# Reading the surface of a DUF7344 protein with a helical minibinder

A phenylalanine marked the site on the target, a DUF7344 domain-containing protein from Halobacteriales. Its ring lay among leucines, valines and isoleucines on a mostly helical surface that also carried several acidic side chains.

Target sequence: MTLADLAEYVAKEQANAAGRGPTVADEKRSQIQLHHIDIPLFVDLGLVTYDADSQTITPTSAVDELDAIFFASG

Starting minibinder, 82 residues: SAAAAGESGAARRARLRLMRLFPIVRKMIRRQARPIAALLGVEAPEEAETEEEINRMLDLYRKAAKGVKKKIKKLLRAKRNQ

Predicted starting complex, target first:
């Protein structure tokens, strides 16, 4: 998935929680935070890899393990 | 020819799992960051726009992420013992 795809999802989720629609400014702020903060942290945790040239976020197998813990998918 | 069929079923499942985990893990990091910020006498910002703010937030949250990593290891160990 791309950085832009995840930023749109995050901005949409945050706007919905606040009872409003997401704006272009919301998506831009989410892209900045993801690129500089969240993605580096998720790389450090081993949950994703990130290709800066394509701006592509790739989940690792650790995502499957952690998902099973939180969602008991068996 | 990978683009001809679009996203694979495995890739879609992994993407959807990452998306639903993202707010959970992000919340774990933020929750862990609050007591660390209090000990350091700094704010625990929710957003940062300037390069200086980004660097400060990343420094704080990297400390918090070490604690989250330990929590994840503990959860994995407990799951294994079921």
């Amino acid at each position: 998935m791309t950085l832009a795809d995840l930023a749109e999802y995050v901005a949409k989720e945050q706007a919905n929680a606040a009872g409003r629609g997401p704006t272009v400014a919301d998506e831009k702020r989410s892209q900045i935070q993801l690129h500089h903060i969240d993605i580096p942290l998720f790389v450090d945790l081993g949950l994703v890899t990130y290709d800066a040239d394509s701006q592509t976020i790739t989940p690792t197998s650790a995502v499957d393990e952690l998902d099973a813990i939180f969602f008991a998918s068996g | 020819s990978a683009a001809a069929a679009g996203e694979s079923g495995a890739a879609r499942r992994a993407r959807l799992r990452l998306m639903r985990l993202f707010p959970i893990v992000r919340k774990m990091i933020r929750r862990q960051a609050r007591p660390i910020a209090a000990l350091l006498g700094v704010e625990a910002p929710e957003e940062a726009e300037t390069e200086e703010e980004i660097n400060r937030m990343l420094d704080l949250y990297r400390k918090a992420a070490k604690g989250v990593k330990k929590k994840i290891k503990k959860l994995l160990r407990a799951k294994r013992n079921q």

What each change in sequence did was deduced from a computational model of the complex, so structures and outcomes alike were predicted rather than measured.

That phenylalanine, the target's Phe42, met Leu18, Phe22 and Val25 of the binder's first helix. Arginines along the same helix formed salt bridges with the target's Asp38, Asp64 and Asp67. The binder's second helix ran past the target's Ile37, Leu41 and Leu45 toward Ile69. Each candidate was made from the best design so far, called the template, and compared with it.

## 1. Ile54Leu

Ile54Leu, in the binder's second helix, left predicted binding essentially unchanged. Isoleucine had rested against the target's His36, and leucine reached both His36 and Ile37, while the binder's Leu76 lost touch with the target's Ile69. The two equally sized hydrophobic side chains appeared interchangeable here, and the starting design remained the template.

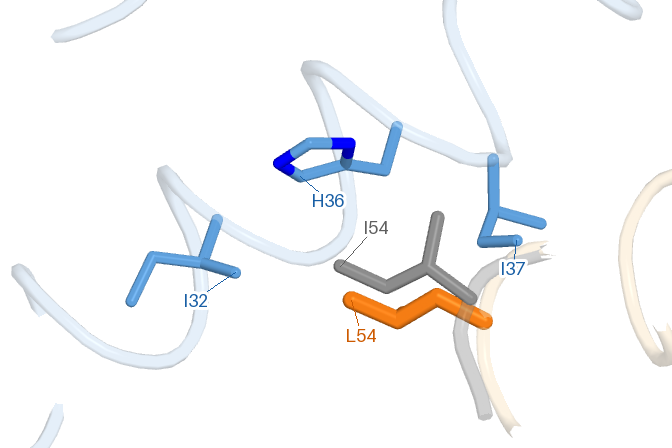
Ile54Leu, with the old side chain in gray, the new one in orange, and the target's Ile32, His36 and Ile37 in blue. Throughout, dashed lines are the polar contacts of just the one model drawn; some don't hold up in repeat predictions, and the text doesn't count them.

## 2. Leu58Asn

The calculation neither favored nor disfavored Leu58Asn, also in the second helix. Leucine had packed against the target's Ile37 and Leu41. Asparagine kept Ile37, gave up Leu41 and formed a hydrogen bond to the target's backbone at His36. The polar bond may have offset the lost packing, but the replacement was not kept.

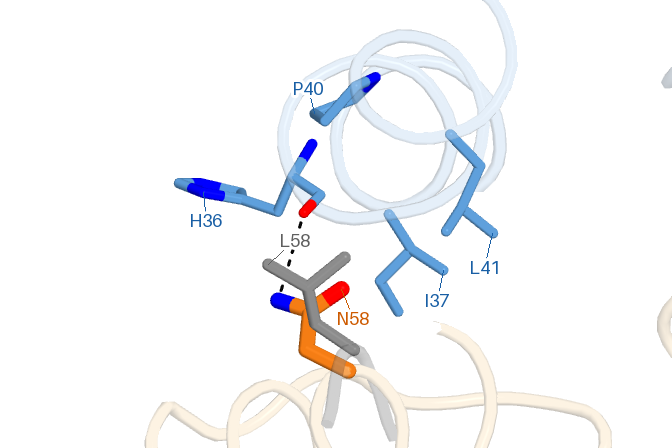
Leu58Asn beside the target's His36, Ile37, Pro40 and Leu41.

## 3. Glu49Ala and Lys79Phe

A candidate combining Glu49Ala in the binder's loop with Lys79Phe in its second helix was predicted to bind far more weakly. In the template, Glu49 had only grazed the target's Arg29, and Lys79 had leaned on the target's Ile69. The candidate could not be placed reliably, so no new contacts were available to explain the loss. Neither replacement could be blamed alone, and both were dropped.

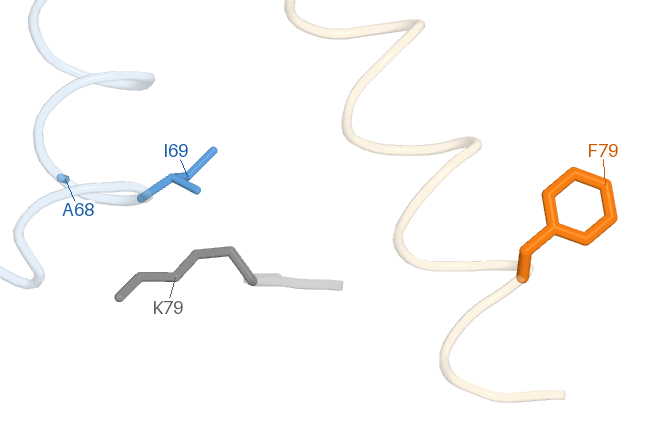
Lys79Phe laid onto the template's pose, with the target's Ala68 and Ile69.

## 4. Phe22Val and Leu58His

With Phe22Val in the first helix and Leu58His in the second, the modelled interface held about level. Phenylalanine had spread across the target's Leu6, Val10, Leu34, Asp38 and Phe42, and the smaller valine still reached Leu6, Val10 and Phe42. Histidine kept the target's Ile37 and traded Leu41 for Ile32, while several contacts elsewhere came or went. A smaller hydrophobic residue thus seemed tolerable at position 22, although compensation by the histidine could not be excluded. The template stood.

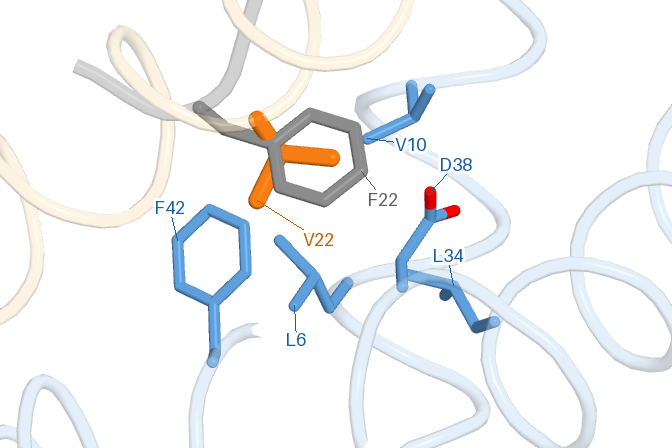
Phe22Val among the target's Leu6, Val10, Leu34, Asp38 and Phe42.

## 5. Leu18Val

Shortening a first-helix side chain through Leu18Val made no appreciable difference to predicted binding. Like leucine, valine touched the target's Val48, Pro59 and Val63, but it met Met1 in place of Phe42. One nonpolar partner had apparently substituted for another, and the template kept its leucine.

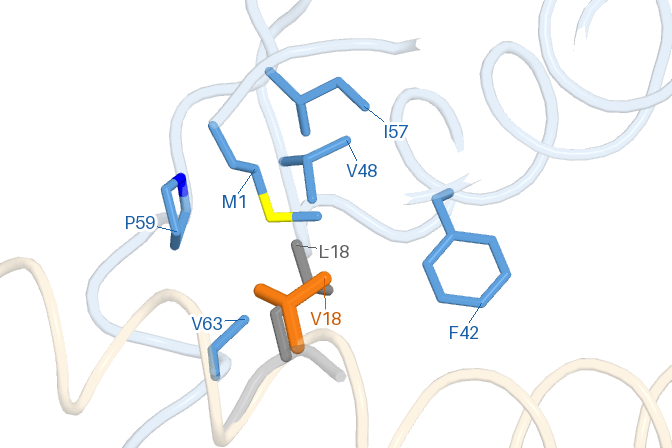
Leu18Val with the target's Met1, Phe42, Val48, Ile57, Pro59 and Val63.

## 6. Phe22Glu

Phe22Glu was predicted to weaken binding severely and was discarded. The binder's ring had occupied a largely hydrophobic patch around the target's Leu6, Val10 and Phe42, and with glutamate no dependable arrangement of the complex emerged. A carboxylate in that spot would have had to shed water and approach the target's Asp38, of like charge. That plausibly explained why glutamate fared so differently from valine.

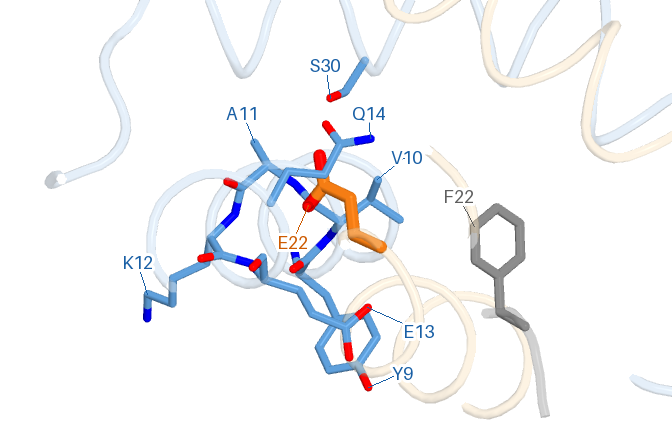
Phe22Glu superimposed on the template's pose, with target residues including Tyr9, Val10, Glu13 and Gln14.

## 7. Leu21Glu

The modelled interface deteriorated sharply with Leu21Glu, at the adjacent first-helix position. Leucine had nestled against the target's Val63, Leu66, Asp67 and Phe70, whereas the candidate's position on the target was uncertain. Lost hydrophobic packing and a charge forced among nonpolar groups were the likely costs, perhaps compounded by repulsion from the target's Asp67. Leucine stayed.

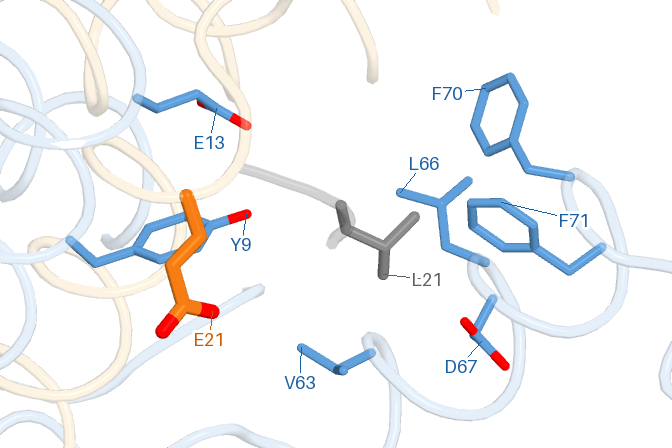
Leu21Glu laid onto the template's pose, with target residues including Val63, Leu66, Asp67 and Phe70.

## 8. Phe22His

Phe22His was strongly disfavored by the calculation and was not adopted. No trustworthy set of contacts replaced those that phenylalanine had made around the target's Leu6, Val10 and Phe42. Histidine preserved a flat ring but introduced nitrogens needing hydrogen-bond partners. Taken with the valine and glutamate candidates, this suggested that hydrophobic character mattered more than aromatic shape at position 22.

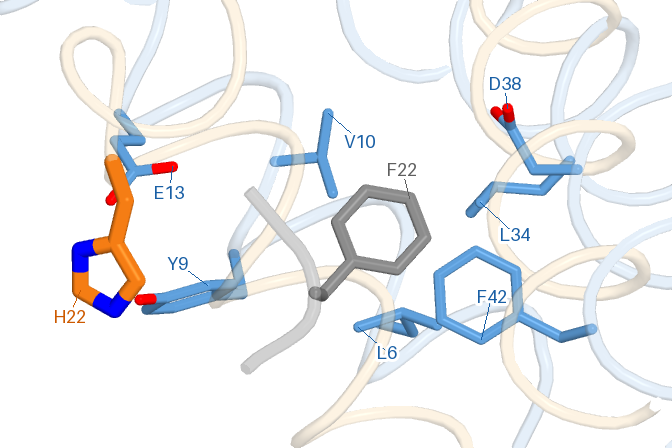
Phe22His set on the template's pose, with target residues including Leu6, Val10, Leu34, Asp38 and Phe42.

## 9. Ile24Phe

The Ile24Phe candidate was predicted to bind about as tightly as the template. From the first helix, isoleucine had touched the target's Phe70 and Phe71, but the new ring met only Phe70. The binder's Leu75 also gained the target's Phe70, and the binder's Leu76 lost the target's Ile69. Pairing aromatic rings offered no evident advantage, so isoleucine was retained.

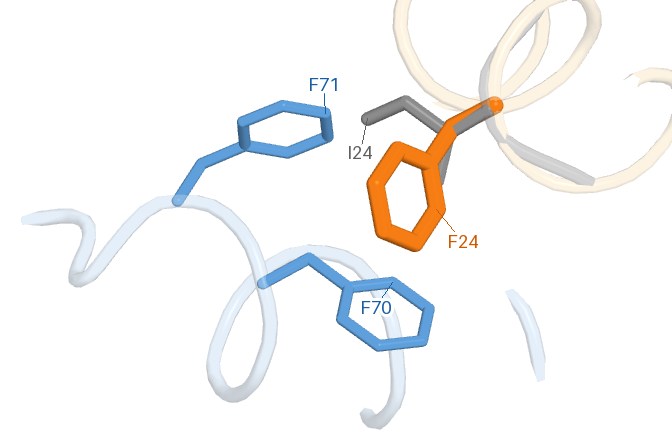
Ile24Phe next to the target's Phe70 and Phe71.

## 10. Ile29Phe

Ile29Phe, farther along the first helix, was predicted to diminish binding. Isoleucine had contacted the target's Leu41, and phenylalanine extended this to Leu45, while the binder's Leu75 picked up the target's Phe70. These gains did not explain the decline. The bulky, rigid ring may have fitted awkwardly, and it was not carried forward.

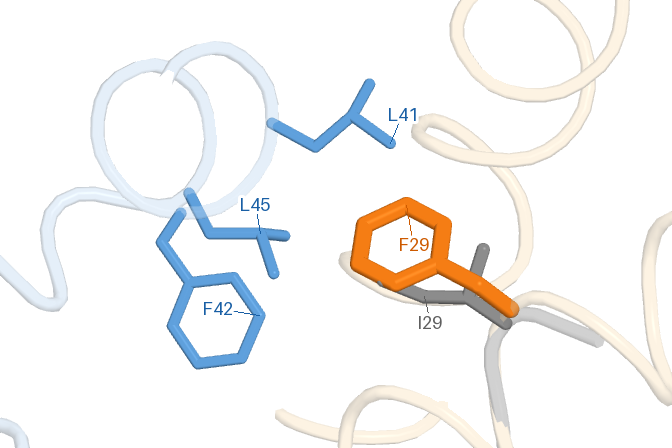
Ile29Phe with the target's Leu41, Phe42 and Leu45.

## 11. Leu21Arg

Introducing a positive charge through Leu21Arg gave a candidate predicted to bind much more weakly. Leucine's packing against the target's Val63, Leu66 and Phe70 gave way to a complex too uncertain to interpret. Arginine might in principle have paired with the target's Asp67, yet it did poorly, as glutamate had. The position seemed to need nonpolar packing more than a complementary charge, and the template was unchanged.

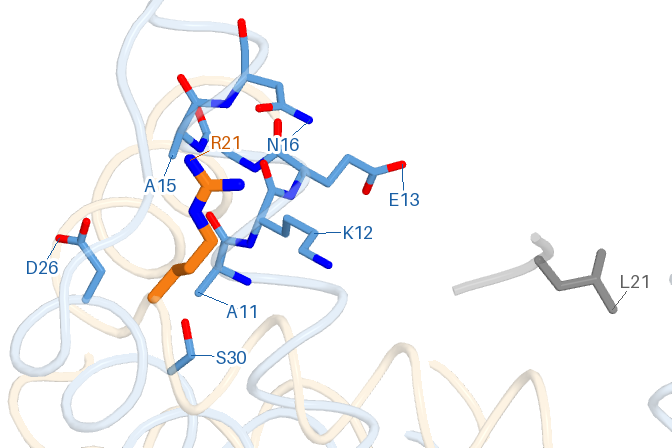
Leu21Arg overlaid on the template's pose, with target residues including Glu13, Gln14, Asp26 and Ser30.

## 12. Ala14His

Ala14His, early in the first helix, had little effect on predicted binding. Alanine had touched only the target's Pro59. Histidine added packing on the target's Val63 and a hydrogen bond to its Asp64, and the binder's Pro23 came against the target's Glu13. The new bond may merely have replaced bonds to water, and histidine was not kept.

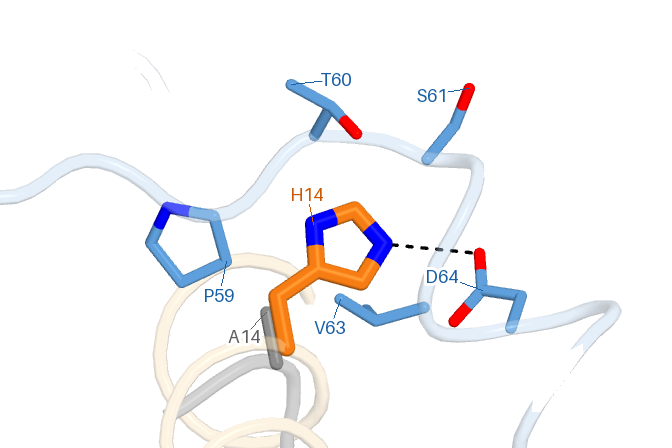
Ala14His near the target's Pro59, Thr60, Ser61, Val63 and Asp64.

## 13. Ala14Leu

The modelled interface neither improved nor deteriorated noticeably with Ala14Leu. Leucine reached beyond the target's Pro59 to Val63 and Asp64, but the binder's Leu21 and Lys79 parted from the target's Phe70 and Ile69, respectively. Position 14 appeared permissive, accepting a larger polar or nonpolar side chain without rewarding either. Alanine remained.

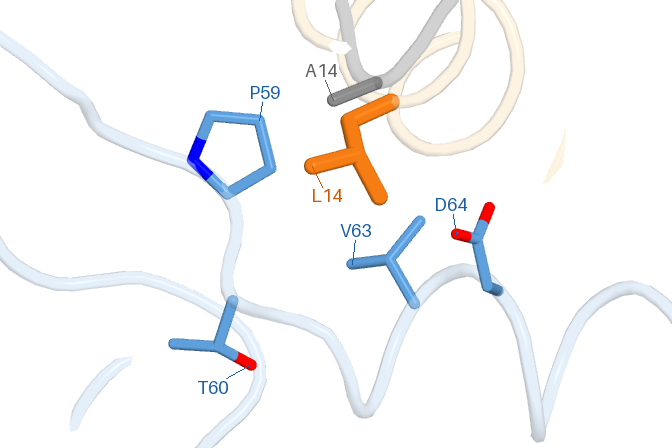
Ala14Leu beside the target's Pro59, Thr60, Val63 and Asp64.

## 14. Leu21Glu and Arg62Ile

The calculation heavily disfavored Leu21Glu combined with Arg62Ile in the second helix. The pair removed both the leucine lying against the target's Leu66 and Phe70 and the arginine that had formed a salt bridge with the target's Asp44. No reliable binding geometry remained. Since Leu21Glu alone had caused a large decline, this discarded candidate said little about position 62.

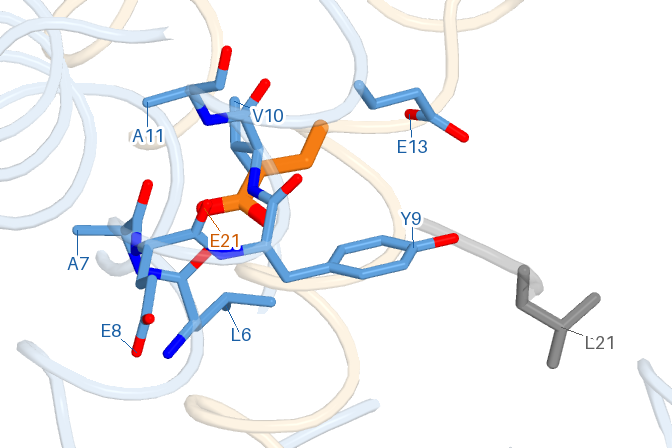
Leu21Glu placed on the template's pose, with target residues including Leu6, Tyr9, Val10 and Glu13.

## 15. Leu21Lys

Leu21Lys was predicted to diminish binding greatly. Where leucine had fitted against the target's Val63, Leu66, Asp67 and Phe70, lysine left the binder without a well-defined placement. Glutamate, arginine and lysine had now behaved alike, pointing to the cost of burying a charge of either sign. The template kept Leu21.

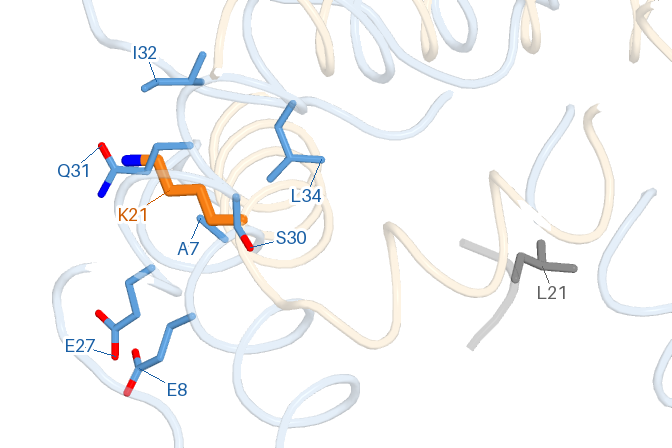
Leu21Lys laid onto the template's pose, with target residues including Glu8, Glu27, Ser30 and Leu34.

## 16. Arg17Gln and Phe22Glu

When Arg17Gln accompanied Phe22Glu in the first helix, the modelled interface deteriorated drastically. Arginine had formed salt bridges with the target's Asp64 and Asp67, and phenylalanine had covered the patch around the target's Phe42. The new complex was too doubtful for its contacts to be read. Phe22Glu had already produced such a loss by itself, so the effect of Arg17Gln remained unknown. Both were set aside.

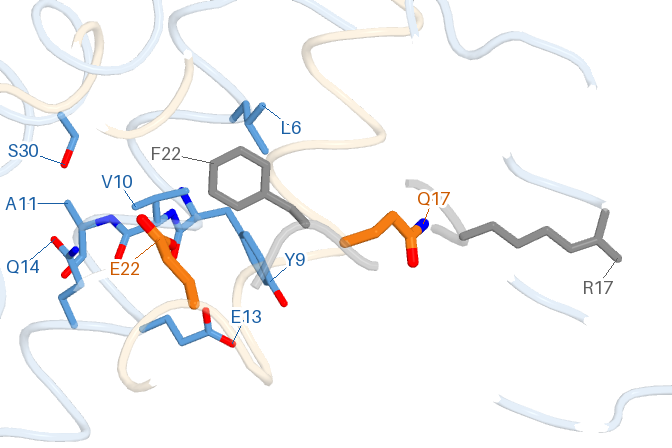
Phe22Glu and Arg17Gln superimposed on the template's pose, with target residues including Leu6, Tyr9, Val10 and Glu13.

## 17. Arg26Gln and Ile29Leu

Together, Arg26Gln and Ile29Leu in the first helix were predicted to strengthen binding, and this candidate became the template. Arginine had formed a salt bridge with the target's Asp38, whereas glutamine only brushed Asp38 and Phe42. Leucine kept isoleucine's contact with the target's Leu41 and added Leu45, which the binder's Lys69 ceased to touch.

Phenylalanine at position 29 had reached the same target leucines and been disfavored, so reaching Leu45 was not a sufficient explanation. A smaller, more adaptable side chain may have fitted better, or neutral glutamine may have been easier than arginine to accommodate beside the hydrophobic patch. Neither replacement was tried alone, and the credit belonged to the pair.

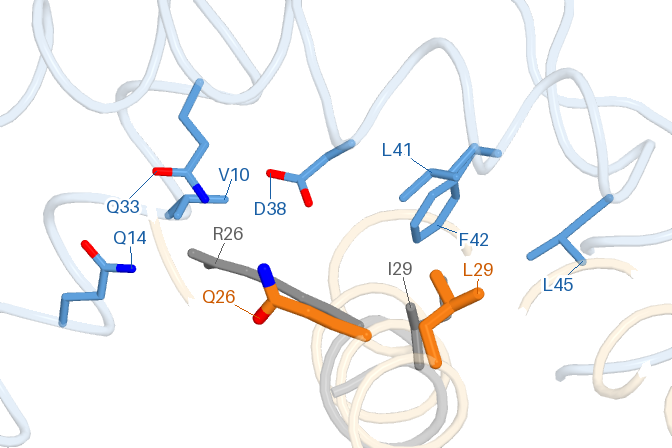
Arg26Gln and Ile29Leu with target residues including Asp38, Leu41, Phe42 and Leu45.

## 18. Pro23Val

Added to the new template, Pro23Val was predicted to boost binding and was kept. Proline had made no consistent contact with the target, but valine packed against the target's Tyr9 and Glu13, and the binder shifted on the surface. Its Leu18 gained the target's Met1 while leaving Phe42 and Val48, its Met19 gained the target's Asp5 and Leu6, and its Ala14 left the target's Pro59.

Valine also restored the backbone amide hydrogen that proline lacked. A more regular first helix may therefore have contributed alongside the new packing, although the two effects could not be separated.

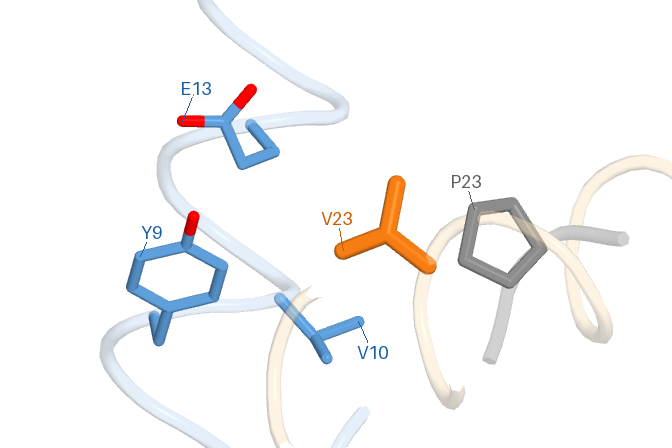
Pro23Val beside the target's Tyr9, Val10 and Glu13.

## The resulting design and the target's preferences

The best design carried Pro23Val, Arg26Gln and Ile29Leu. It was predicted to bind far more tightly than the starting design, and its interface was modelled with confidence.

Final sequence: SAAAAGESGAARRARLRLMRLFVIVQKMLRRQARPIAALLGVEAPEEAETEEEINRMLDLYRKAAKGVKKKIKKLLRAKRNQ

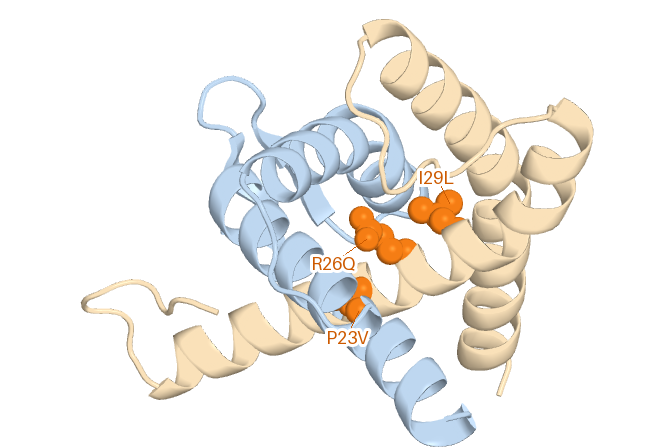
The whole final complex, with the target in pale blue, the binder in pale orange and the side chains that differ from the start as orange spheres.

Above all, the predictions favored hydrophobic side chains at binder positions 21 and 22. In the final complex both met the target's Phe42, as did the binder's Val25. Leucine at 21 also lay against the target's Leu66 and Phe70, and phenylalanine at 22 reached the target's Leu6, Ile39, Val48 and Ile57. Around this core, the calculation preferred valine to proline at 23, and favored glutamine at 26 together with leucine at 29. In the final pose the glutamine hydrogen-bonded to the target's Asp38, while that leucine no longer made a steady contact.

The second helix supplied further nonpolar packing, with the binder's Leu58 and Tyr61 on the target's Ile37, and the binder's Ile72 and Leu76 on the target's Leu66. Basic side chains complemented the surrounding acids: the binder's Arg17, Lys69 and Arg80 paired with the target's Asp64, Asp44 and Glu65, respectively, though none of these bridges was tested in isolation.

The predictions argued against charge of either sign at binder position 21, glutamate or histidine at 22, phenylalanine at 29, and the combination of Glu49Ala with Lys79Phe. The replacements tried at 14, 18, 24, 54 and 58 made little difference, even when they added contacts. What the calculation favored was a proline-free helix presenting a nonpolar face to the target's Phe42 and its neighbors, with charged groups kept outside that core.